# An antibody Fv against an Enterococcus PTS EIIB protein

The target is a PTS EIIB type-2 domain-containing protein from Enterococcus.

Target sequence: MIMEKKNILVVCGNGAATSTMVLQTLKEMFDEKGVRVELAQKKVQEVNELIKDDYYDMVVSTSGTDFVNPHSIPVFSGVPLLTGLGKEQMLDDVLAALK

Starting Fv, numbered sequentially along each chain: VH: QVQLVQSGAEVKKPGASVKVSCKASGYSSTLGNISWVRQAPGQGLEWMGVILKSGIAFYAQKLQGRVTMTTDTSTSTAYMELRSLRSDDTAVYYCARIEGIFFKVWGQGTTVTVSS VL: DIQMTQSPSSLSASVGDRVTITCRASEDIGNALSWYQQKPGKAPKLLIYAADELETGVPSRFSGSGSGTDFTLTISSLQPEDFATYYCQQVLDDFTFGQGTKLEIK

Structure prediction before any mutation:
């Protein structure tokens, strides 16, 4: 059986509590929708190096969204998942960007 | 309609440890994500850390190595243990239930006095 | 760490006055900011979340504004029960509080 797995980069600042909440919300949504994903949690300082390669399908960040992005990987703010404001729209946009 | 009820006041000597409990009660009685916040006499609020319902905990950098947060889901109780107590750890310790990232429900507070 | 600085540290005002308290974040936090009221001997009470959203049961004379690094809590017509200390809290990266603003009623 061949299943297309999506690799998602979740970006955190100095602390990890809020980015872990973002990661858990995304995991729950992807499990509910049957989308096979791998979620990696990395510090904001690592992001530009990590996305030089065409490995990640998406970035979700609580530490800004302005990265050096040679492969035009979709980048989303994780803030709507934290506040709950605009959460449904953000999740819909995330799902659409992975198709 | 969750209420958080904390354990009673504690008097400790420097070098000791304290463990404060925070029990969820009401007809829901689920813990959720629990954060701990302390307030020294006449001072502001200081965030100490959070324990997520998954059991993963994150601590304020200043307290890393001295604090442990745990939960017991069978009793809907969260615990905060602070070790190697100093006089400047004298404070009221609050637990709060987080909904998303917002501290919606707070316990009544637990006074911990550290004196030699 | 994201540091939160409140102004003023204390103020006195009369019933009916418009009161403004400010909070500045050391980094852009978007709208990830909460405001709390605390009366002596009591736990803090959430007033405003997401910078400008009024919590259920909070009187409409309270409002929040701002985005990024500069935030304001406003009480449009001060009441005697508003005597308290007010705290902002950033909720983007860990959960740090401002140092507080003590509001006294003349």
């Amino acid at each position: 059986m061949i299943m297309e797995k999506k690799n998602i980069l979740v970006v955190c600042g100095n602390g990890a509590a809020t980015s872990t909440m973002v990661l858990q919300t995304l995991k729950e949504m992807f499990d509910e929708k049957g989308v096979r994903v791998e979620l990696a949690q990395k510090k904001v300082q690592e992001v530009n190096e990590l996305i030089k390669d065409d490995y990640y399908d998406m970035v979700v960040s609580t530490s800004g969204t302005d990265f050096v992005n040679p492969h035009s990987i979709p980048v989303f703010s994780g803030v709507p998942l934290l506040t709950g404001l605009g959460k449904e729209q953000m999740l819909d946009d995330v799902l659409a960007a992975l198709k | 309609q969750v209420q958080l009820v904390q354990s009673g006041a504690e008097v400790k000597k420097p070098g000791a440890s304290v463990k404060v409990s925070c029990k969820a009660s009401g007809y829901s009685s689920t813990l959720g994500n629990i954060s701990w916040v302390r307030q020294a006499p006449g001072q502001g609020l200081e965030w100490m850390g959070v324990i997520l319902k998954s059991g993963i905990a994150f601590y304020a950098q200043k307290l890393q190595g001295r604090v442990t947060m745990t939960t017991d889901t069978s009793t809907s109780t969260a615990y905060m243990e602070l070790r190697s107590l100093r006089s400047d750890d004298t404070a009221v310790y609050y637990c709060a239930r987080i909904e998303g990232i917002f501290f919606k429900v707070w316990g009544q507070g637990t006074t911990v006095t550290v004196s030699s | 760490d994201i540091q939160m600085t409140q102004s003023p540290s204390s103020l006195s005002a009369s019933v009916g006055d418009r009161v403004t308290i400010t909070c500045r974040a050391s980094e852009d936090i978007g709208n990830a900011l909460s405001w709390y009221q605390q009366k002596p001997g009591k736990a803090p009470k959430l007033l405003i979340y997401a910078a400008d959203e009024l919590e259920t049961g909070v009187p409409s004379r309270f409002s929040g504004s701002g985005s990024g690094t500069d935030f304001t809590l406003t009480i449009s017509s001060l009441q005697p029960e508003d005597f308290a200390t007010y705290y902002c809290q950033q909720v983007l990266d860990d959960f740090t509080f401002g140092q507080g603003t003590k509001l006294e009623i003349k």

Every structure and outcome here reflects a computed prediction, not a laboratory measurement.

## CDR-H2, CDR-H3 and CDR-L3

Round 1 makes VH V50I and L52I, and no effect on affinity is expected. In CDR-H2, I52 rests against target T20 and M21 as leucine does, while I50 only grazes the same helix. Some VL packing on target M21 and L85 is lost without evident cost. The starting design remains the parent, the design on which each round builds.

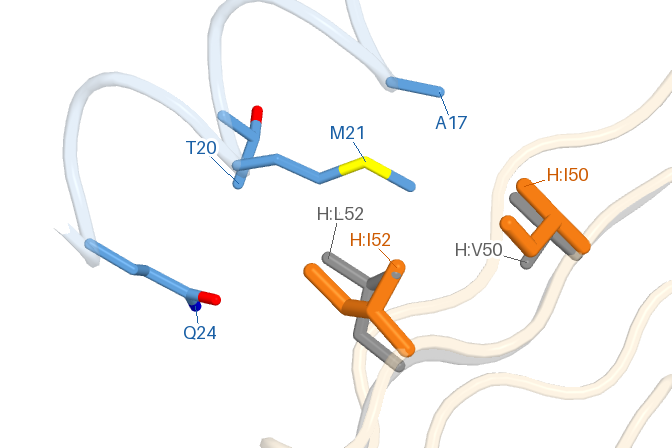
VH L52I and V50I, with old side chains in gray, new ones in orange, and target A17, T20, M21 and Q24 in blue. Each close-up shows one of several predicted models, with close polar atoms joined by dashes; the text counts only contacts that most of the models share.

In round 2, VL L92S and D93E, placed in the parent, shift predicted binding unfavorably. S92 keeps the main-chain hydrogen bond to target T18 but loses leucine's contact with target T62. E93 gives up the hydrogen bonds to the backbone of target N14 and G15, perhaps because it is too long. Either CDR-L3 loss could be responsible, and neither substitution is kept.

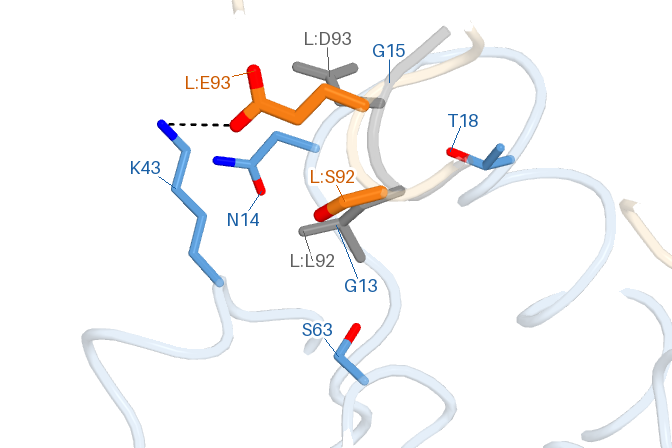
VL D93E and L92S near target G13, N14, G15 and T18, with the old binder laid onto the new pose.

Round 3 enters VH G100A and VL V91I, with no predicted change from the parent. Both positions still meet the target only lightly. VH I101 gains packing against target T18 and M21, but extra contact need not make a better design, and the parent stays.

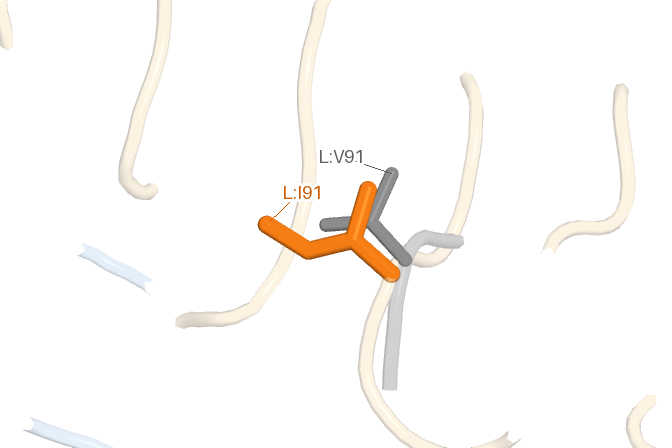
VL V91I, with no target residue close enough to be drawn.

Round 4 combines VH V50A, G100L and I101L with VL D93Y, which seems to hurt predicted binding. VH A50 and L100 make only glancing contact, while L101 spreads over target T18, M21 and L82. VL Y93 lies against target G13 and N14 but forfeits aspartate's hydrogen bonds to that loop. Added packing may be a poor exchange for those bonds, and the set is dropped.

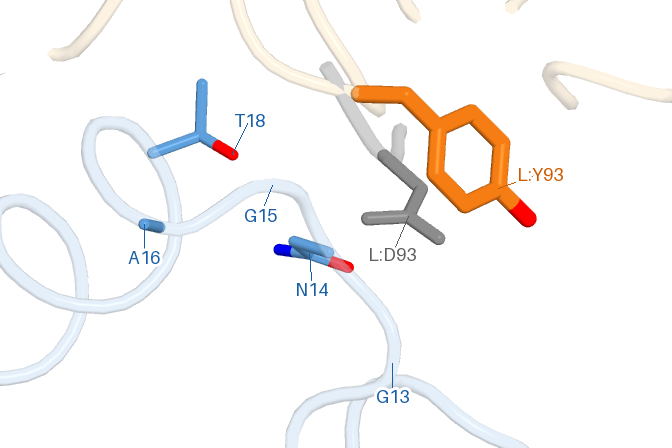
VL D93Y beside target G13, N14, G15, A16 and T18.

Round 5 makes VH L52F and VL V91H, and the predicted effect on affinity is strongly detrimental. VH F52 extends its reach to target A17 and Q24, VL H91 brushes target T18, L82 and T83, and VL D93 trades its bond to target N14 for other contacts. The rings may disturb how the Fv sits, though their effects cannot be separated. Neither is kept.

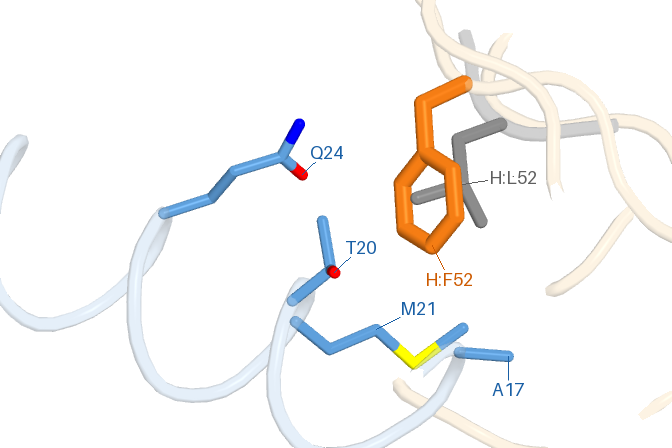
VH L52F with target A17, T20, M21 and Q24.

## The VL loops and their VH neighbors

In round 6, VL G30Y and E53Q shift predicted binding favorably. Glycine in CDR-L1 has no steady contact, whereas Y30 lays its ring against target V79 and hydrogen-bonds to the backbone of target G64. In CDR-L2, Q53 meets target L85 as glutamate does. The new contacts suggest that tyrosine matters more, although removing a charge beside a leucine could also help. Both pass into the new parent.

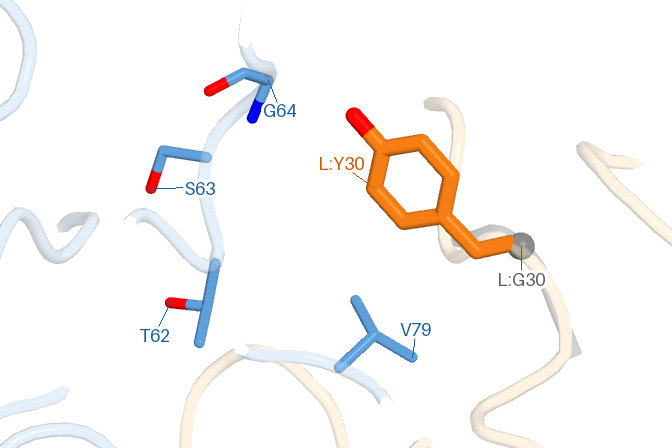
VL G30Y with target T62, S63, G64 and V79.

Round 7 enters VH N33T with VL A32V, L92E and D94N, a large predicted regression from the parent. VL D94 hydrogen-bonds to the backbone of target A17 and T18, but N94 scarcely reaches the target. Exposed backbone NH groups at the start of a helix suit a carboxylate, so losing it is a plausible cause. VL E92 keeps its main-chain bond, VL V32 gains contact with target V79 and L82, and VH T33 stays peripheral. The set is discarded.

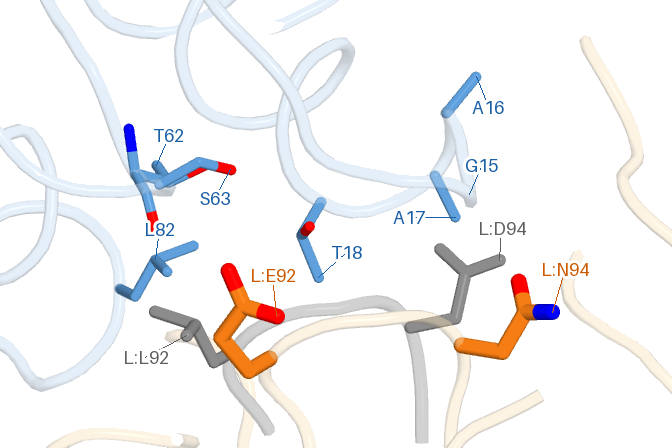
VL D94N and L92E near target G15, A16, A17, T18 and T62.

In round 8, VH S54G and F58Y seem to do nothing to predicted binding. Y58 keeps the ring against target A16, A17 and T20 and adds a hydrogen bond to T20, while G54 loses a faint contact with target Q24. The parent is unchanged.

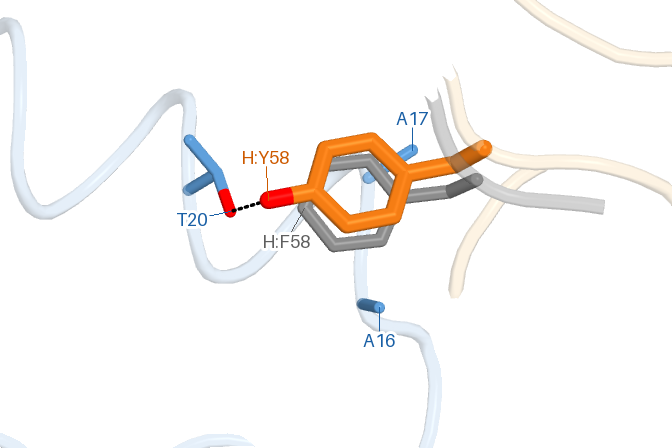
VH F58Y with target A16, A17 and T20.

Round 9 makes VL N31L and V91N, and the expected effect on affinity is strongly detrimental. Both positions touch the target only lightly, and they lose fleeting contacts with target V79, L82 and L85. These small differences do not explain so large a drop. The parent stays.

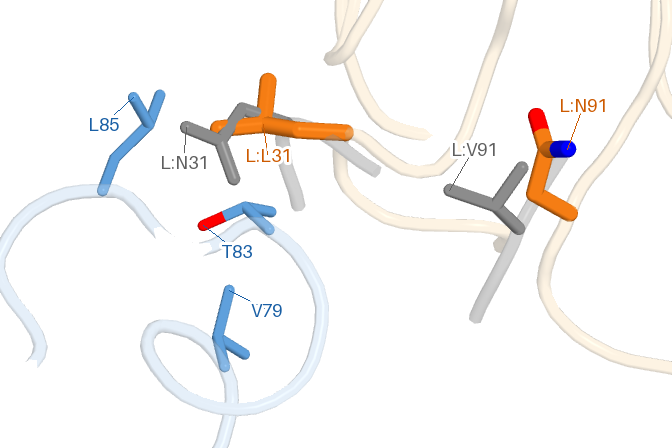
VL N31L and V91N near target V79, T83 and L85.

In round 10, VH I101L with VL N31V, A50S and D94E shifts predicted binding very unfavorably. VH L101 keeps isoleucine's contacts, VL V31 and S50 engage target T83, and VL E94 still bonds to the start of the target helix. Elsewhere, however, VL Y30 and D93 lose their hydrogen bonds to target G64 and N14, respectively. The substitutions may fit locally while displacing other anchors, and none is kept.

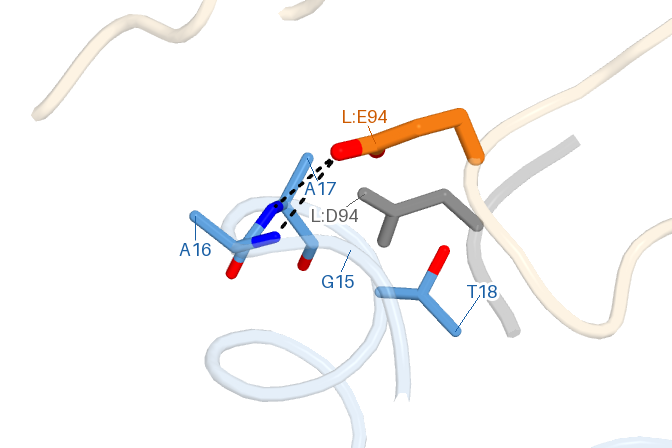
VL D94E with target G15, A16, A17 and T18.

Round 11 enters VL A32T and Q53I, with no predicted change from the parent, which stays. T32 only skims the target, and VH L52 loses its packing against target T20. VL I53 sits against target L85 as glutamine and glutamate do, so that contact appears undemanding.

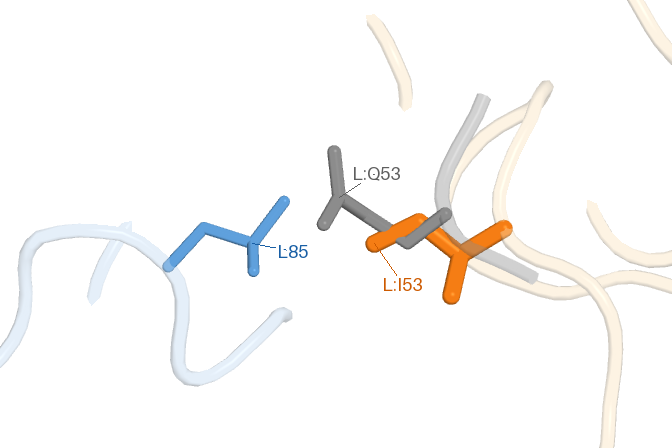
VL Q53I beside target L85.

## The VH loops and CDR-L3

Round 12 combines VH S28G, F58N and I101A with VL D93N, which seems to help predicted binding. VH A101 gives up target M21 but keeps L82 and adds a hydrogen bond between their backbones, perhaps because a small side chain lets CDR-H3 approach. VL N93 retains the bonds to target N14 and G15. VH N58 still covers target A16 and A17 but no longer T20, and VH G28 has no steady contact. Framework VH W47 now meets target A17, while VL F95 loses its packing on target M21. No single substitution can take the credit, and all four enter the new parent.

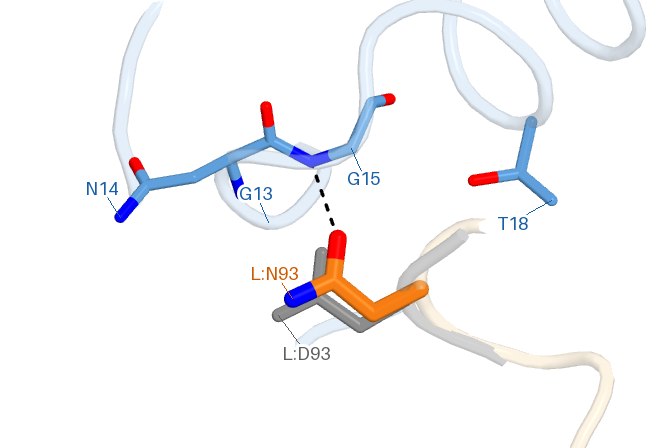
VL D93N with target G13, N14, G15 and T18.

Round 13 makes VH L52M, I56S and G100S with VL L92I, and no effect on affinity is expected. VH M52 preserves the packing against target T20 and M21, S56 loosens contact with T20, and S100 stays marginal. VL I92 keeps its main-chain bond and reaches target V79. Gains and losses may cancel, and the parent stays.

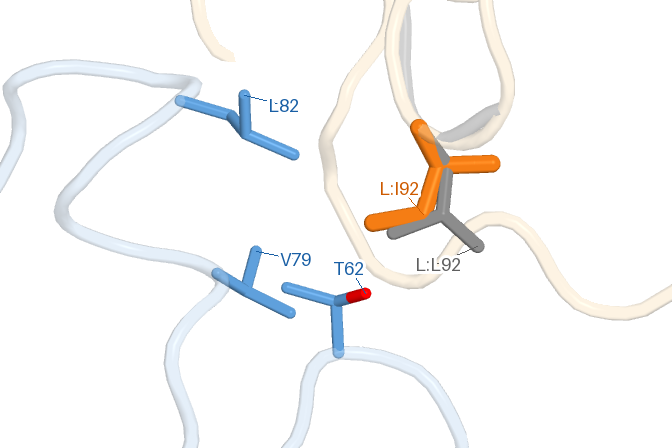
VL L92I with target T62, V79 and L82.

In round 14, VH S54N and G100S leave predicted binding where it is. N54 hydrogen-bonds to target Q24 as serine does, and S100 merely brushes the region around target L82. VH N58 gains a bond to target T20 without evident benefit, and neither substitution is kept.

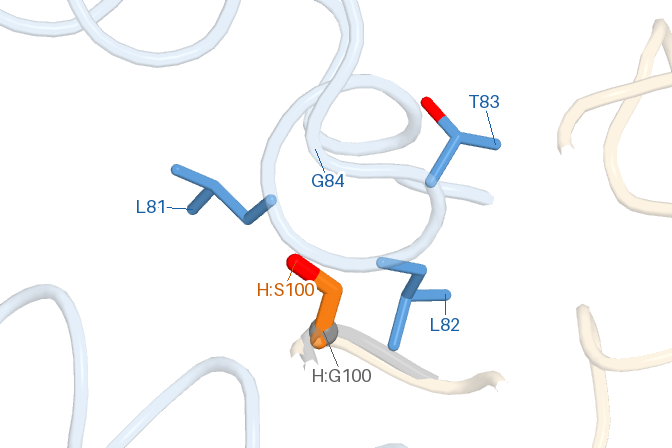
VH G100S near target L81, L82, T83 and G84.

Round 15 enters VH I98L and VL V91I, with no predicted change from the parent. VH L98 turns a light touch on target M21 into packing, and VL I91 settles against target T83. The interface appears to accommodate both without needing them, so the parent stays.

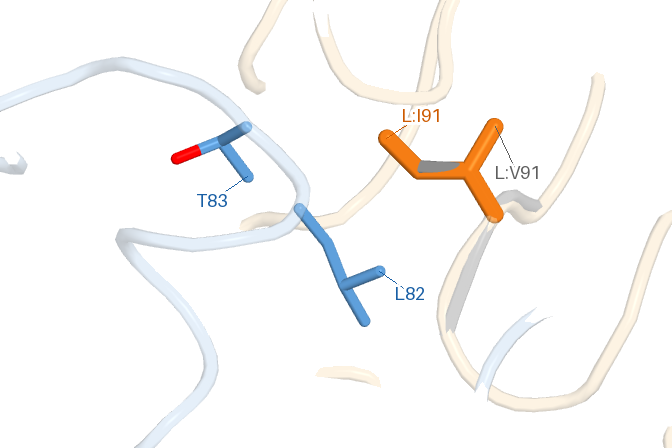
VL V91I with target L82 and T83.

In round 16, VH S54D, N58L and G100A with VL V91I seem to do nothing to predicted binding. VH D54 keeps the bond to target Q24, VH L58 regains target T20, VH A100 remains a glancing contact, and VL I91 again meets target T83. None is carried forward.

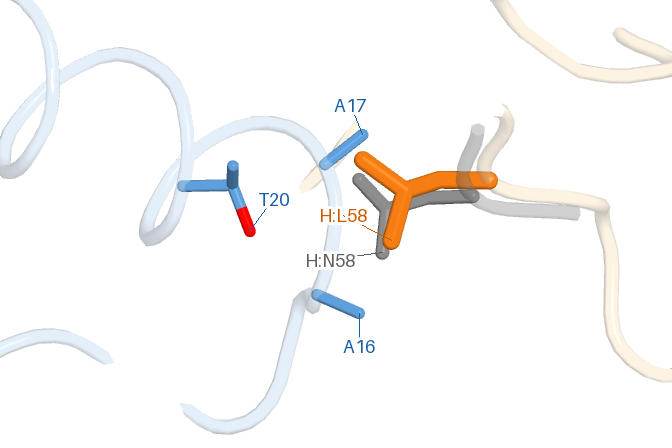
VH N58L with target A16, A17 and T20.

Round 17 pairs VH G100S with VL V91I, and no effect on affinity is expected. Serine comes near more of the target than glycine does, out to K87, but forms no firm contact. Isoleucine rests against target T83 once more, and the parent stays.

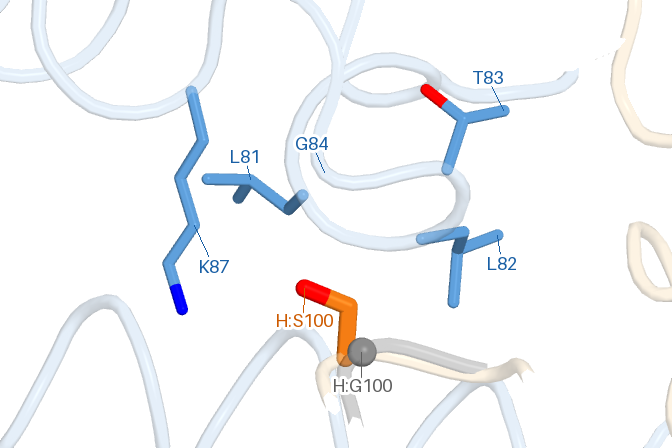
VH G100S near target L81, L82, T83, G84 and K87.

In round 18, VH I98L and G100S, placed in the parent, leave predicted binding unchanged. L98 again presses on target M21, and S100 skims target L81 to G84. Both appear to be tolerated, but neither is kept.

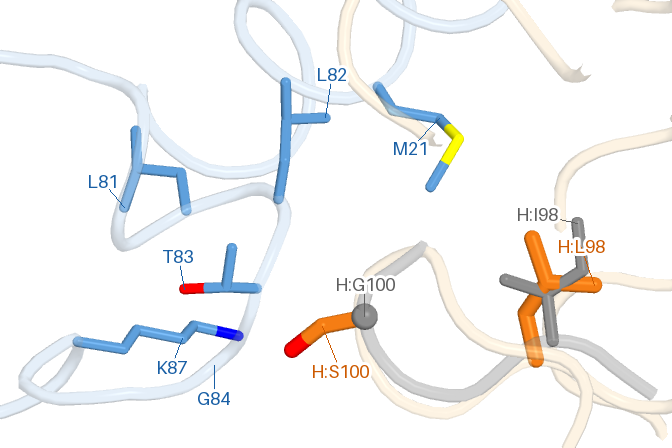
VH G100S and I98L near target M21, L81, L82, T83 and G84.

## The whole interface

The best design comes from round 12. It carries VH S28G, F58N and I101A with VL G30Y, E53Q and D93N. It is predicted to bind far better than the start, and its interface is modelled with confidence.

Final Fv: VH: QVQLVQSGAEVKKPGASVKVSCKASGYGSTLGNISWVRQAPGQGLEWMGVILKSGIANYAQKLQGRVTMTTDTSTSTAYMELRSLRSDDTAVYYCARIEGAFFKVWGQGTTVTVSS VL: DIQMTQSPSSLSASVGDRVTITCRASEDIYNALSWYQQKPGKAPKLLIYAADQLETGVPSRFSGSGSGTDFTLTISSLQPEDFATYYCQQVLNDFTFGQGTKLEIK

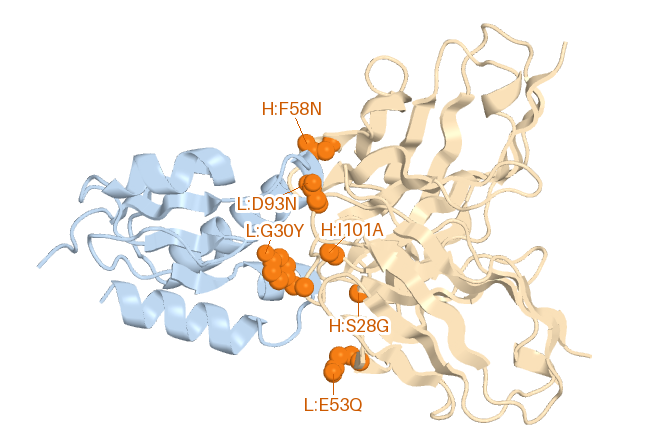
The final complex, with the target in pale blue, the binder in pale orange, and side chains that differ from the start as orange spheres.

The predictions favor a binder that hydrogen-bonds to the target's backbone. In CDR-L3, this means a short polar side chain, asparagine or aspartate, at VL 93 for target N14 and G15, and aspartate at VL 94 for target A16 to T18. Tyrosine at VL 30 reaches target G64 and V79, and a small alanine at VH 101 accompanies a backbone bond to target L82.

Around these anchors, they favor a nonaromatic hydrophobic residue at VH 52 against target T20 and M21, and aliphatic residues at VL 91 and 92. VL A50 and Q53 cover target L85, VL F95 rests on target T18, and VH K53 forms a salt bridge with target E28. VH 54 and 58 accept varied side chains, and VH 100 accepts small ones.

The predictions argue against longer side chains at VL 93 or 94, loss of the VL 94 charge, polar residues at VL 91 or 92, hydrophobic replacements for VL N31, and a ring at VH 52. Each of these preferences is an inference, because every substitution is tested alongside others.